# Side-chain changes in a minibinder against a Bacteroidota alpha/beta hydrolase

The target is an alpha/beta hydrolase from Bacteroidota, possibly one domain of it: MALTRCKTFFMVVALTIASPLFSQNNTKPLVFGNSEVFHSDILKEDRNINIYLPEEFNPADATKYPVIYILDGGVEEDFFHIAGIVRYNTQPWVERFPRSIVVGIENTNRRRDFTYSVPDLNFLEKEGFKKESFPQYGGSEKYISFLKNELQPYIEKKYKANNNRTIIGESLAGLMSTEILLKEPEMFNQYIIISPSMWWVVKNY

The starting design is a 70-residue minibinder: MEKEKIYASGGSKIILVGPDDEEEIKKKAEEFFIKLAQNPKDERTIVIVYEAKDPILSKKAKKIAKILFK

This is the structural model for those sequences.
């Protein structure tokens, strides 16, 4: 033990942490929607979902609203943009859009979830991708089942949604939206498919 | 391909939207997002927006339309 070398005096420096003083609290958060953690038994993971409700939404009301699902639905992605379009276009002086629920689904592993199974990734070199860019892929069947059997029923029960459903997807999410359209078309009434990643191997498309 | 092509059968339709300019893709997607919101509940409507200059994507979008109206 080198206890004989511990003769150094400790100087106690009193640190005064000055908290900012506000003479008044004149700010409030603008509340646009809510974020939820949804557990998926099918995907075996928790998913963050972002929810926008019509301004007049009242759970005691009998009114049921259509639902818009955004596959790239993070707050830094499309959620605020699309929900903003809905909010603006439902205002009394505009009236170009019916009052609607917007559901933004955040990604955990986008390239896994939005691609269907393929025998190999050899085609990626022609498309300018490395195989290492897709360390997981081909999980779309479980993702579709999650949407159909878990998320849609949950939203429709909790938020009194009607069965008028829209899906919006771009790029790989456009590929996913196209897969739903061709395999399970009844899941949605409207499909907005933007620049779908049809360079992913399409044997039957 | 023409900028807009419509395939319709019964209560369903698919609209292929191929602007020449990549910057127009998002503008067209928003335009049709608002237009489709005014559709009747019993109509399934699909809009595919893509760059018209992409010959592979143009061909595959037409194939999707033909599959739906077989």
């Amino acid at each position: 033990m080198a206890l004989t070398r511990c003769k150094t005096f400790f100087m106690v420096v009193a640190l005064t942490i000055a908290s900012p003083l506000f003479s008044q609290n004149n700010t409030k958060p603008l509340v646009f929607g809510n974020s939820e953690v949804f557990h998926s038994d099918i995907l075996k993971e928790d998913r963050n979902i972002n929810i926008y409700l019509p301004e007049e939404f009242n759970p005691a009301d009998a009114t049921k609203y259509p639902v818009i699902y955004i596959l790239d639905g993070g707050v830094e992605e499309d959620f605020f943009h699309i929900a903003g379009i809905v909010r603006y276009n439902t205002q009394p002086w505009v009236e170009r859009f019916p009052r609607s629920i917007v559901v933004g689904i955040e990604n955990t592993n986008r390239r896994r979830d939005f691609t269907y199974s393929v025998p190999d990734l050899n085609f990626l070199e022609k498309e300018g991708f490395k195989k290492e860019s897709f360390p997981q892929y081909g999980g779309s069947e479980k993702y579709i089942s999650f949407l159909k059997n878990e998320l849609q029923p949950y939203i429709e029960k909790k938020y009194k949604a009607n069965n008028n459903r829209t899906i919006i997807g771009e790029s790989l999410a456009g590929l996913m939206s196209t897969e739903i359209l061709l395999k399970e078309p009844e899941m949605f009434n409207q499909y907005i498919i933007i620049s779908p990643s049809m360079w992913w191997v399409v044997k039957n498309y | 391909m023409e900028k807009e092509k419509i395939y319709a059968s019964g209560g369903s339709k698919i609209i292929l939207v191929g602007p020449d300019d990549e910057e127009e893709i998002k503008k067209k997607a928003e335009e049709f997002f608002i237009k489709l919101a005014q559709n009747p509940k019993d109509e399934r409507t699909i809009v595919i927006v893509y760059e018209a200059k992409d010959p592979i994507l143009s061909k595959k979008a037409k194939k999707i339309a033909k599959i739906l109206f077989k």

All structures and binding effects here are predicted by computer, and none is measured.

The site centers on a target strand, Gln190 to Ile194, which pairs with the binder's third strand. The binder's first helix lies against a largely hydrophobic patch that includes target Ile68, Ile82, Ile85, Val86 and Phe97. Its second helix reaches target Thr178, Leu181 and Met198. Each mutant is made from the template, meaning the best design so far. Changed residues always belong to the binder, and the partners named for them belong to the target.

Mutant 1. The first helix takes tyrosine in place of both Lys26, which forms a salt bridge with target Glu170, and Ile34, which rests on Ile85. This variant is predicted to lose much of its affinity. No reliable binding pose emerges. The missing charge or the bulk of either ring could be responsible.

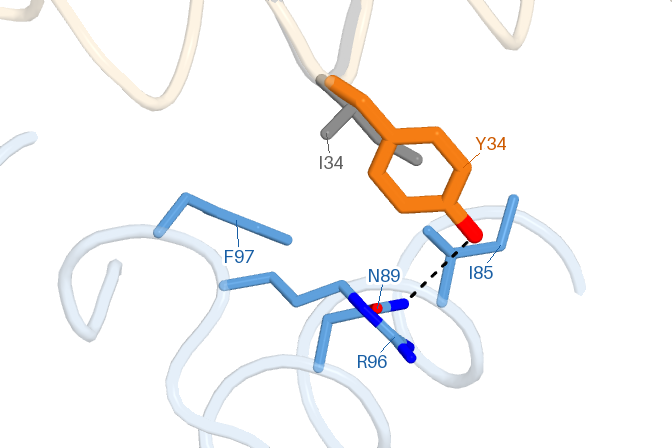
Tyrosine in place of Ile34 near target Ile85, Arg96 and Phe97, with the old side chain gray, the new one orange and target residues blue. Dashes in these pictures mark polar contacts in a single prediction; a bond that most other predictions lack is treated as absent in the text.

Mutant 2. The changes are aspartate in place of Glu30, isoleucine in place of Leu36, proline in place of Arg44 and serine in place of Thr45. Glu30 hydrogen-bonds to target His81, Leu36 grazes Gln190 and Ile192, Arg44 bonds to the backbone of Pro185 and Phe188, and Thr45 pairs with Asn189 and Tyr191. The computed verdict is a large loss. The binder cannot be placed with confidence. Proline is a plausible suspect, since it removes arginine's hydrogen bonds and suits strands poorly.

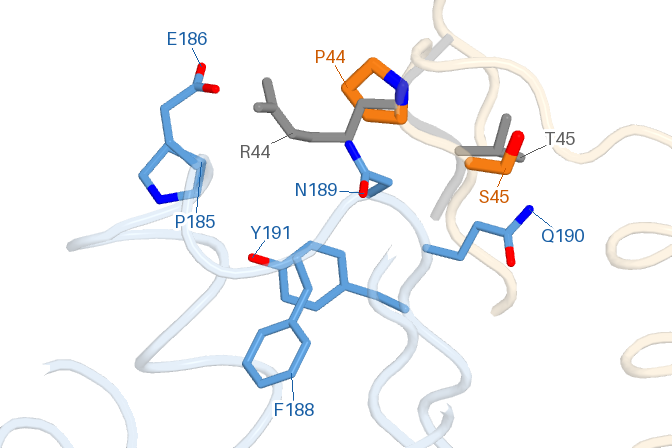
Proline in place of Arg44 and serine in place of Thr45, near target Pro185, Phe188, Asn189 and Tyr191.

Mutant 3. The only change is leucine in place of Ile34, which leans on target Ile85. Versus the template, this variant is predicted to be a far weaker binder. Leu34 keeps no stable contact, and binder Lys63 stops packing against target Tyr205. Because leucine and isoleucine are isomers, shape seems to matter here beyond simple hydrophobicity.

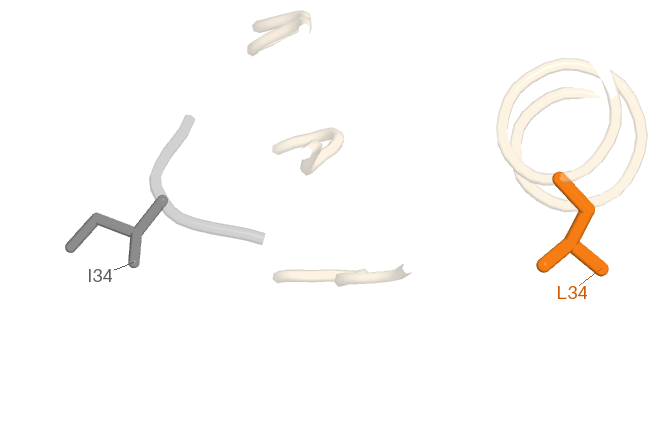
Leucine in place of Ile34, with the old binder laid onto the new pose.

Mutant 4. Leucine goes in place of Ile25, which brushes target Ile194 and Ser195, and glycine in place of Ile64, which sits against Thr178. The variant is expected to lose a great deal of affinity. Leu25 now packs against target Ile194, and binder Leu36 against Ile192, but Gly64 has no lasting partner. The binder also loses its Lys26 salt bridge and Lys63 packing. Glycine may loosen the second helix as well as leave a gap.

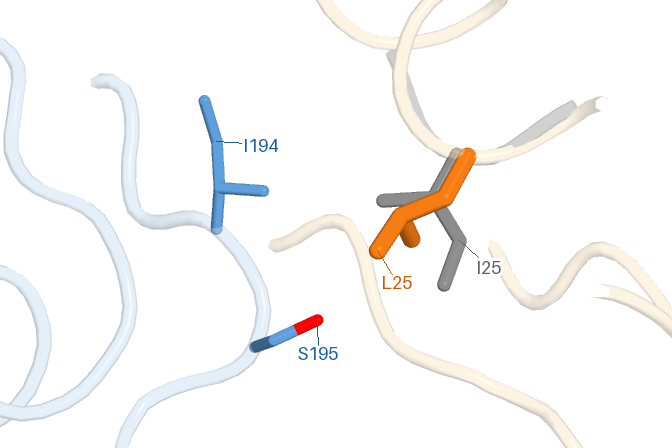
Leucine in place of Ile25, beside target Ile194 and Ser195.

Mutant 5. The first helix receives glutamine in place of Ile34, which touches target Ile85, and threonine in place of Ala37, which touches Phe97 and Pro98. The predicted verdict is a heavy loss. No convincing complex forms, perhaps because both changes bring polar groups against hydrophobic partners.

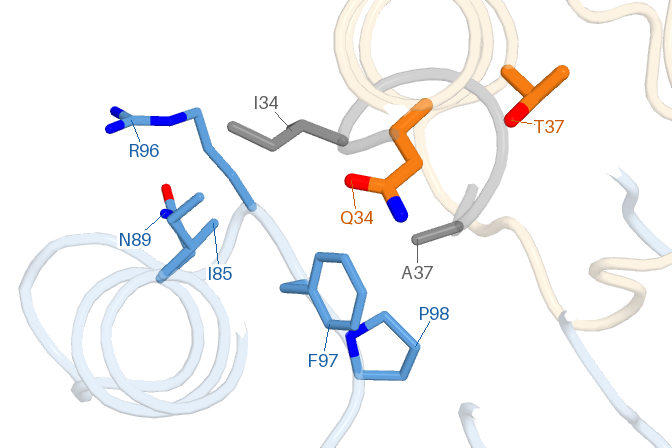
Glutamine in place of Ile34 and threonine in place of Ala37, laid onto the template's pose near target Ile85, Phe97 and Pro98.

Mutant 6. Glutamine stands in place of Glu30, the partner of target His81, and asparagine in place of Val47, which pairs with the backbone of Tyr191 and Ile193 and packs against Ile192. Versus the template, this is modelled as much the weaker binder. Its pose is uncertain. Asparagine is polar and a poorer strand former than valine, so it may undermine the pairing.

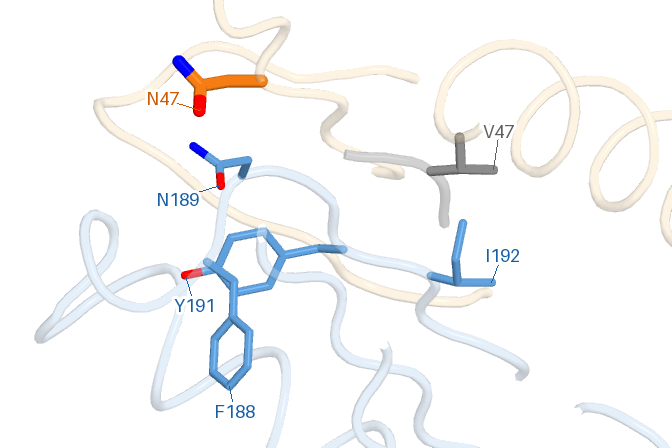
Asparagine in place of Val47, laid onto the template's pose near target Tyr191 and Ile192.

Mutant 7. This one has arginine in place of Lys26, which bridges to target Glu170, and methionine in place of Val47, which lies on Ile192. Predicted affinity falls steeply. There is no dependable pose to inspect. Arginine preserves the charge, so suspicion leans toward the long, flexible methionine.

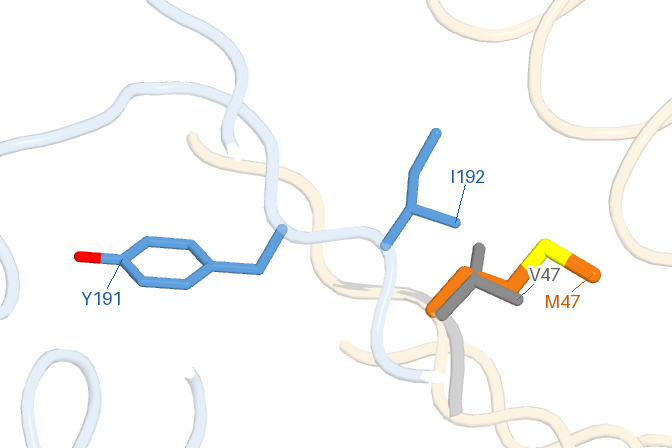
Methionine in place of Val47, beside target Tyr191 and Ile192.

Mutant 8. The third strand takes isoleucine in place of Thr45 and phenylalanine in place of Val49, both paired with the target's backbone. The second helix takes valine in place of Leu57, which contacts target Pro196 and Met198, and glutamate in place of Lys63, which bonds to Tyr205. The computed verdict is a loss. Strand pairing survives, Val57 keeps the old partners and Phe49 reaches target Ile194, but Glu63 lets go of Tyr205. Glutamate cannot donate lysine's hydrogen bond, which may outweigh the added packing.

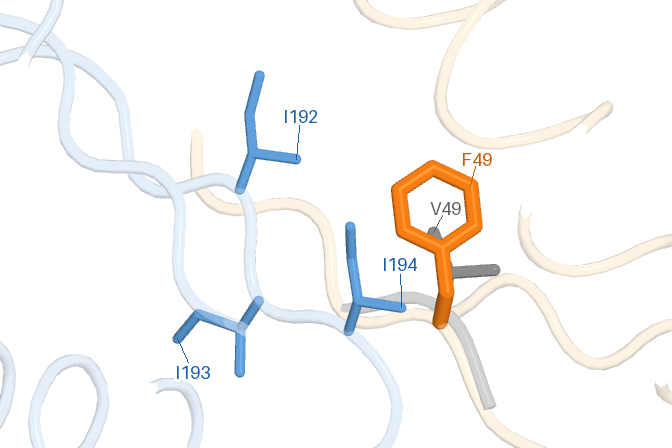
Phenylalanine in place of Val49, beside target Ile192, Ile193 and Ile194.

Mutant 9. The changes are arginine in place of Glu30, histidine in place of Phe33, aspartate in place of Glu43 and glutamate in place of Ile67. Glu30 bonds to target His81, while Phe33 nestles among target Ile68, Ile82, Ile85, Val86, Phe97 and Ile168. Glu43 skims Asn189, and Ile67 skims Leu182. Against the template, the variant is expected to bind far more weakly. It finds no clear placement. Histidine probably suits that oily pocket poorly, though the other changes may contribute.

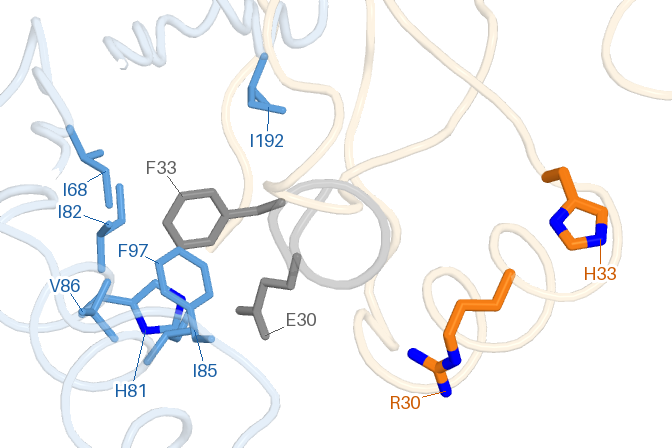
Histidine in place of Phe33 and arginine in place of Glu30, laid onto the template's pose near target Ile68, His81, Ile85 and Phe97.

Mutant 10. Here the binder has aspartate in place of Glu30, lysine in place of Pro40, leucine in place of Val49 and alanine in place of Leu57. Glu30 touches target His81 and Ile85, loop residue Pro40 has no regular partner, Val49 pairs with Ile193 and Ser195, and Leu57 touches Pro196 and Met198. The variant is predicted to gain affinity, and it becomes the template. Asp30 keeps its hydrogen bond and now also packs against His81. Leu49 preserves the pairing, while Lys40 and Ala57 make no firm contact. The shorter acid may fit more snugly, but no single change can take the credit.

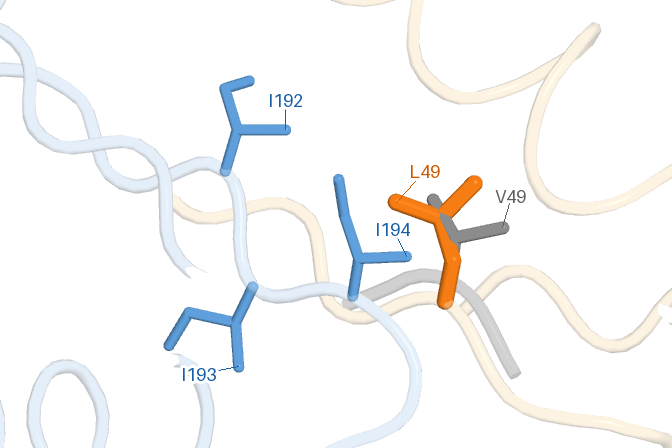
Leucine in place of Val49, beside target Ile192, Ile193 and Ile194.

Mutant 11. The changes are aspartate in place of Gln38, alanine in place of Lys41, tyrosine in place of Ile46 and isoleucine in place of Val47. Gln38 bonds to the backbone of target Arg96, Lys41 has no stable partner, Ile46 rests on Leu181 and Tyr191, and Val47 on Ile192. The modelled verdict is a large loss. No trustworthy pose results. Bulkier strand residues may crowd the interface, and aspartate may forfeit the Arg96 bond.

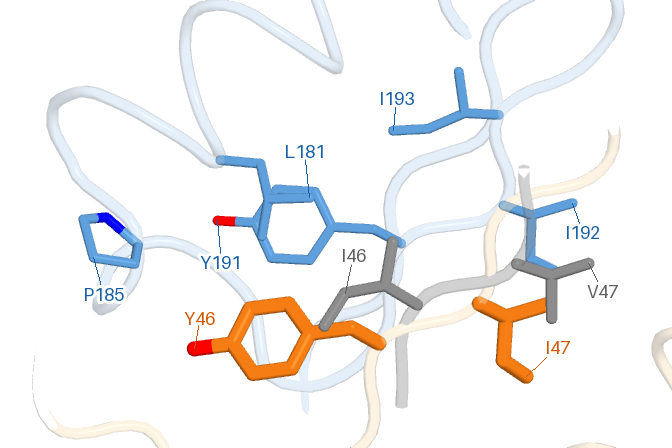
Tyrosine in place of Ile46 and isoleucine in place of Val47, near target Leu181, Tyr191 and Ile192.

Mutant 12. Asparagine in place of Val47, the strand residue lying against target Ile192, now appears alone. Versus the template, it is predicted to be a far weaker binder. The complex is again ill defined. This change suffices for the loss, probably by trading hydrophobic packing and strand preference for a poorly satisfied amide.

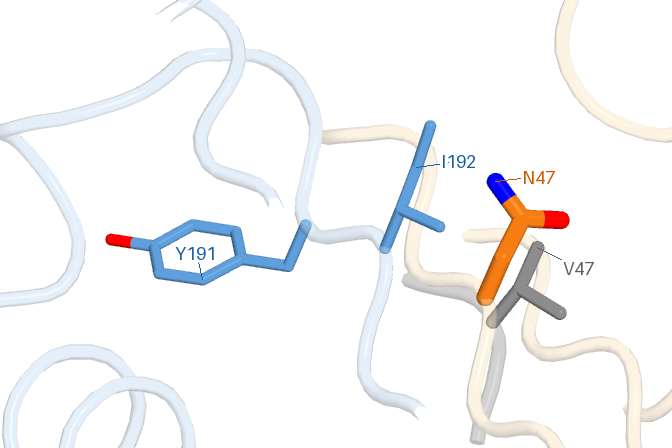
Asparagine in place of Val47, beside target Tyr191 and Ile192.

Mutant 13. Glutamine goes in place of Ala37, which touches target Phe97, and glutamate in place of Lys62, which has no consistent partner. The variant is expected to gain affinity, and both changes carry forward. Gln37 keeps Phe97, reaches target Ile68 and hydrogen-bonds to Thr166, while Glu62 stays unengaged. Binder Ile34 picks up target Arg96 and Phe97 as binder Phe33 leaves Phe97. Glutamine's reach and polar tip offer a likely explanation, although it is not tested alone.

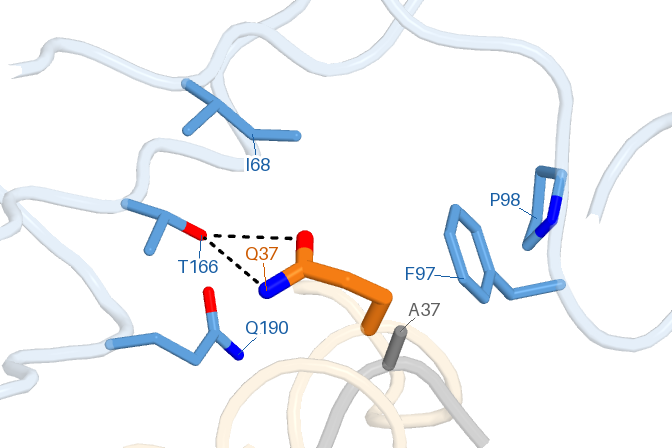
Glutamine in place of Ala37, near target Ile68, Phe97 and Thr166.

Mutant 14. The change is asparagine in place of Lys26, the salt-bridge partner of target Glu170. The predicted verdict is about neutral, and the template stays. Asn26 only grazes Glu170, so the bridge seems to contribute little, as is common when water competes for the charges.

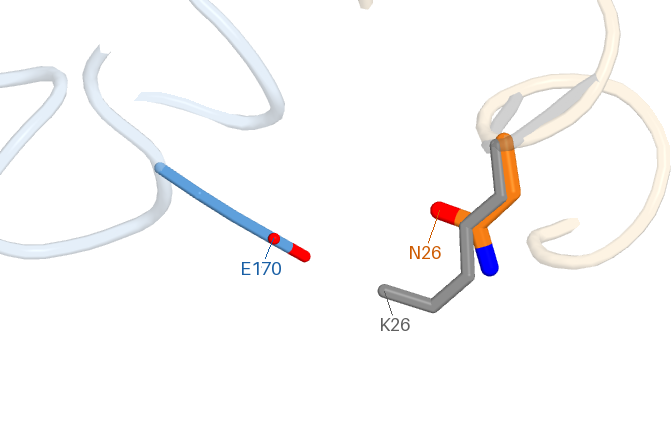
Asparagine in place of Lys26, beside target Glu170.

Mutant 15. The first helix takes glutamine in place of Glu22, whose negative charge lies near that of target Glu170. Versus the template, this is computed to be a roughly equal binder, and it is not adopted. Gln22 lightly touches target Glu170 and Ser195. Any repulsion it relieves is presumably weak.

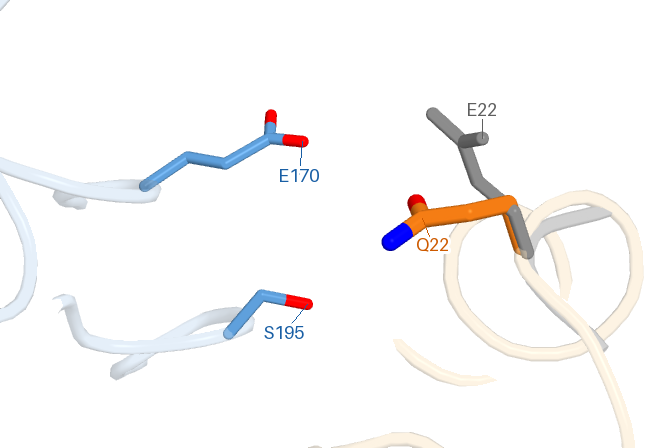
Glutamine in place of Glu22, near target Glu170 and Ser195.

Mutant 16. Serine goes in place of Thr45, whose backbone pairs with target Asn189 and Tyr191. The variant is predicted to gain affinity and becomes the template. The pairing persists, binder Lys40 now meets target Pro66 and hydrogen-bonds to Asn164, and binder Ile64 leaves target Thr178. Serine's own contacts do not explain the gain, but dropping a methyl group may let the neighboring loop settle closer.

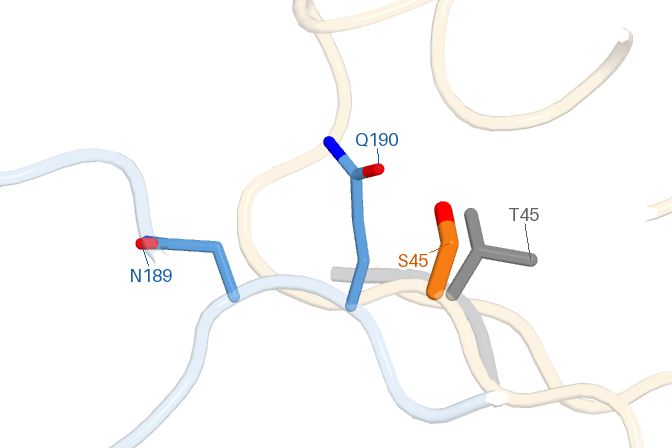
Serine in place of Thr45, beside target Asn189 and Gln190.

Mutant 17. The changes are valine in place of Ile34, tyrosine in place of both Ser45 and Ile46, and leucine in place of Lys60. Ile34 touches target Ile85, Arg96 and Phe97, Ser45 and Ile46 adjoin Tyr191, and Lys60 bonds to the backbone of Met198. The computed verdict is a severe loss. The binder has no settled pose. Crowding by the rings, reduced packing from valine or the missing lysine bond could each contribute.

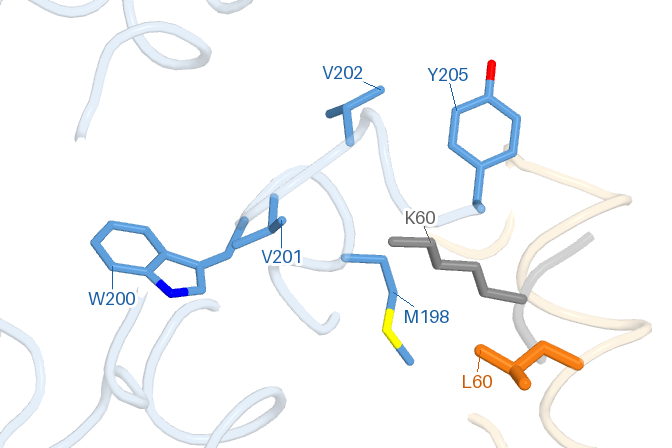
Leucine in place of Lys60, laid onto the template's pose near target Met198, Trp200 and Tyr205.

Mutant 18. This one carries glutamine in place of Glu22, proline in place of Leu49, valine in place of Ala57 and isoleucine in place of Lys60. Glu22 lies near target Glu170, Leu49 pairs with Ile193 and Ser195, Ala57 brushes Met198, and Lys60 bonds to it. Versus the template, much weaker binding is predicted. No credible complex emerges. Proline lacks a backbone amide hydrogen and probably interrupts the pairing, while isoleucine cannot replace lysine's bond.

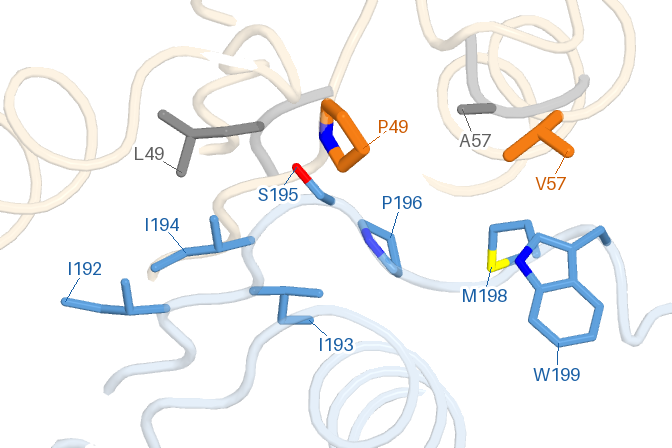
Proline in place of Leu49 and valine in place of Ala57, near target Ile193, Ser195, Pro196 and Met198.

The best design overall is mutant 16, predicted to bind far better than the start: MEKEKIYASGGSKIILVGPDDEEEIKKKADEFFIKLQQNKKDERSIVILYEAKDPIASKKAEKIAKILFK

It carries Asp30, Lys40, Leu49 and Ala57 from mutant 10, Gln37 and Glu62 from mutant 13, and its own Ser45.

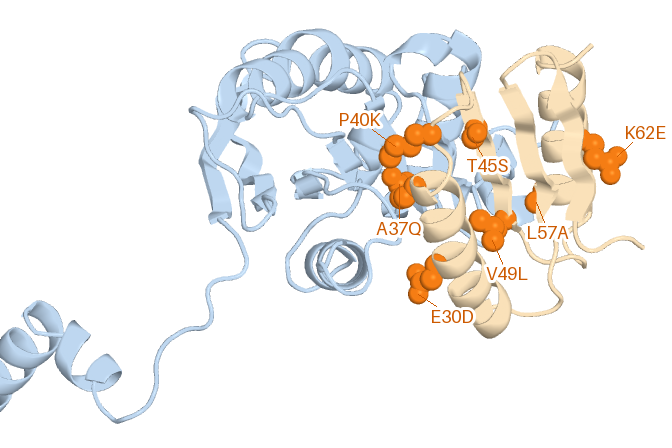
The final complex, with the target pale blue, the binder pale orange and side chains that differ from the start as orange spheres.

The predictions favor a binder whose residues 45, 47 and 49 pair with the target's backbone from Asn189 to Ser195. Serine is preferred to threonine at 45, valine is the best-supported choice at 47, and valine or leucine serves at 49. Between them, binder Ile46 and Ile48 supply hydrophobic packing.

On the first helix, the favored design puts Phe33 in the hydrophobic pocket, isoleucine specifically at 34, an acid at 30 against target His81, and glutamine at 37 reaching target Thr166. Binder Lys40, Arg44 and Lys60 add hydrogen bonds, whereas the charges at 22 and 26 each appear dispensable. The clearest things to avoid are leucine at 34 and asparagine at 47. Less certainly, because they appear only alongside other changes, the predictions also disfavor proline or tyrosine in the pairing strand, histidine at 33 and glycine at 64.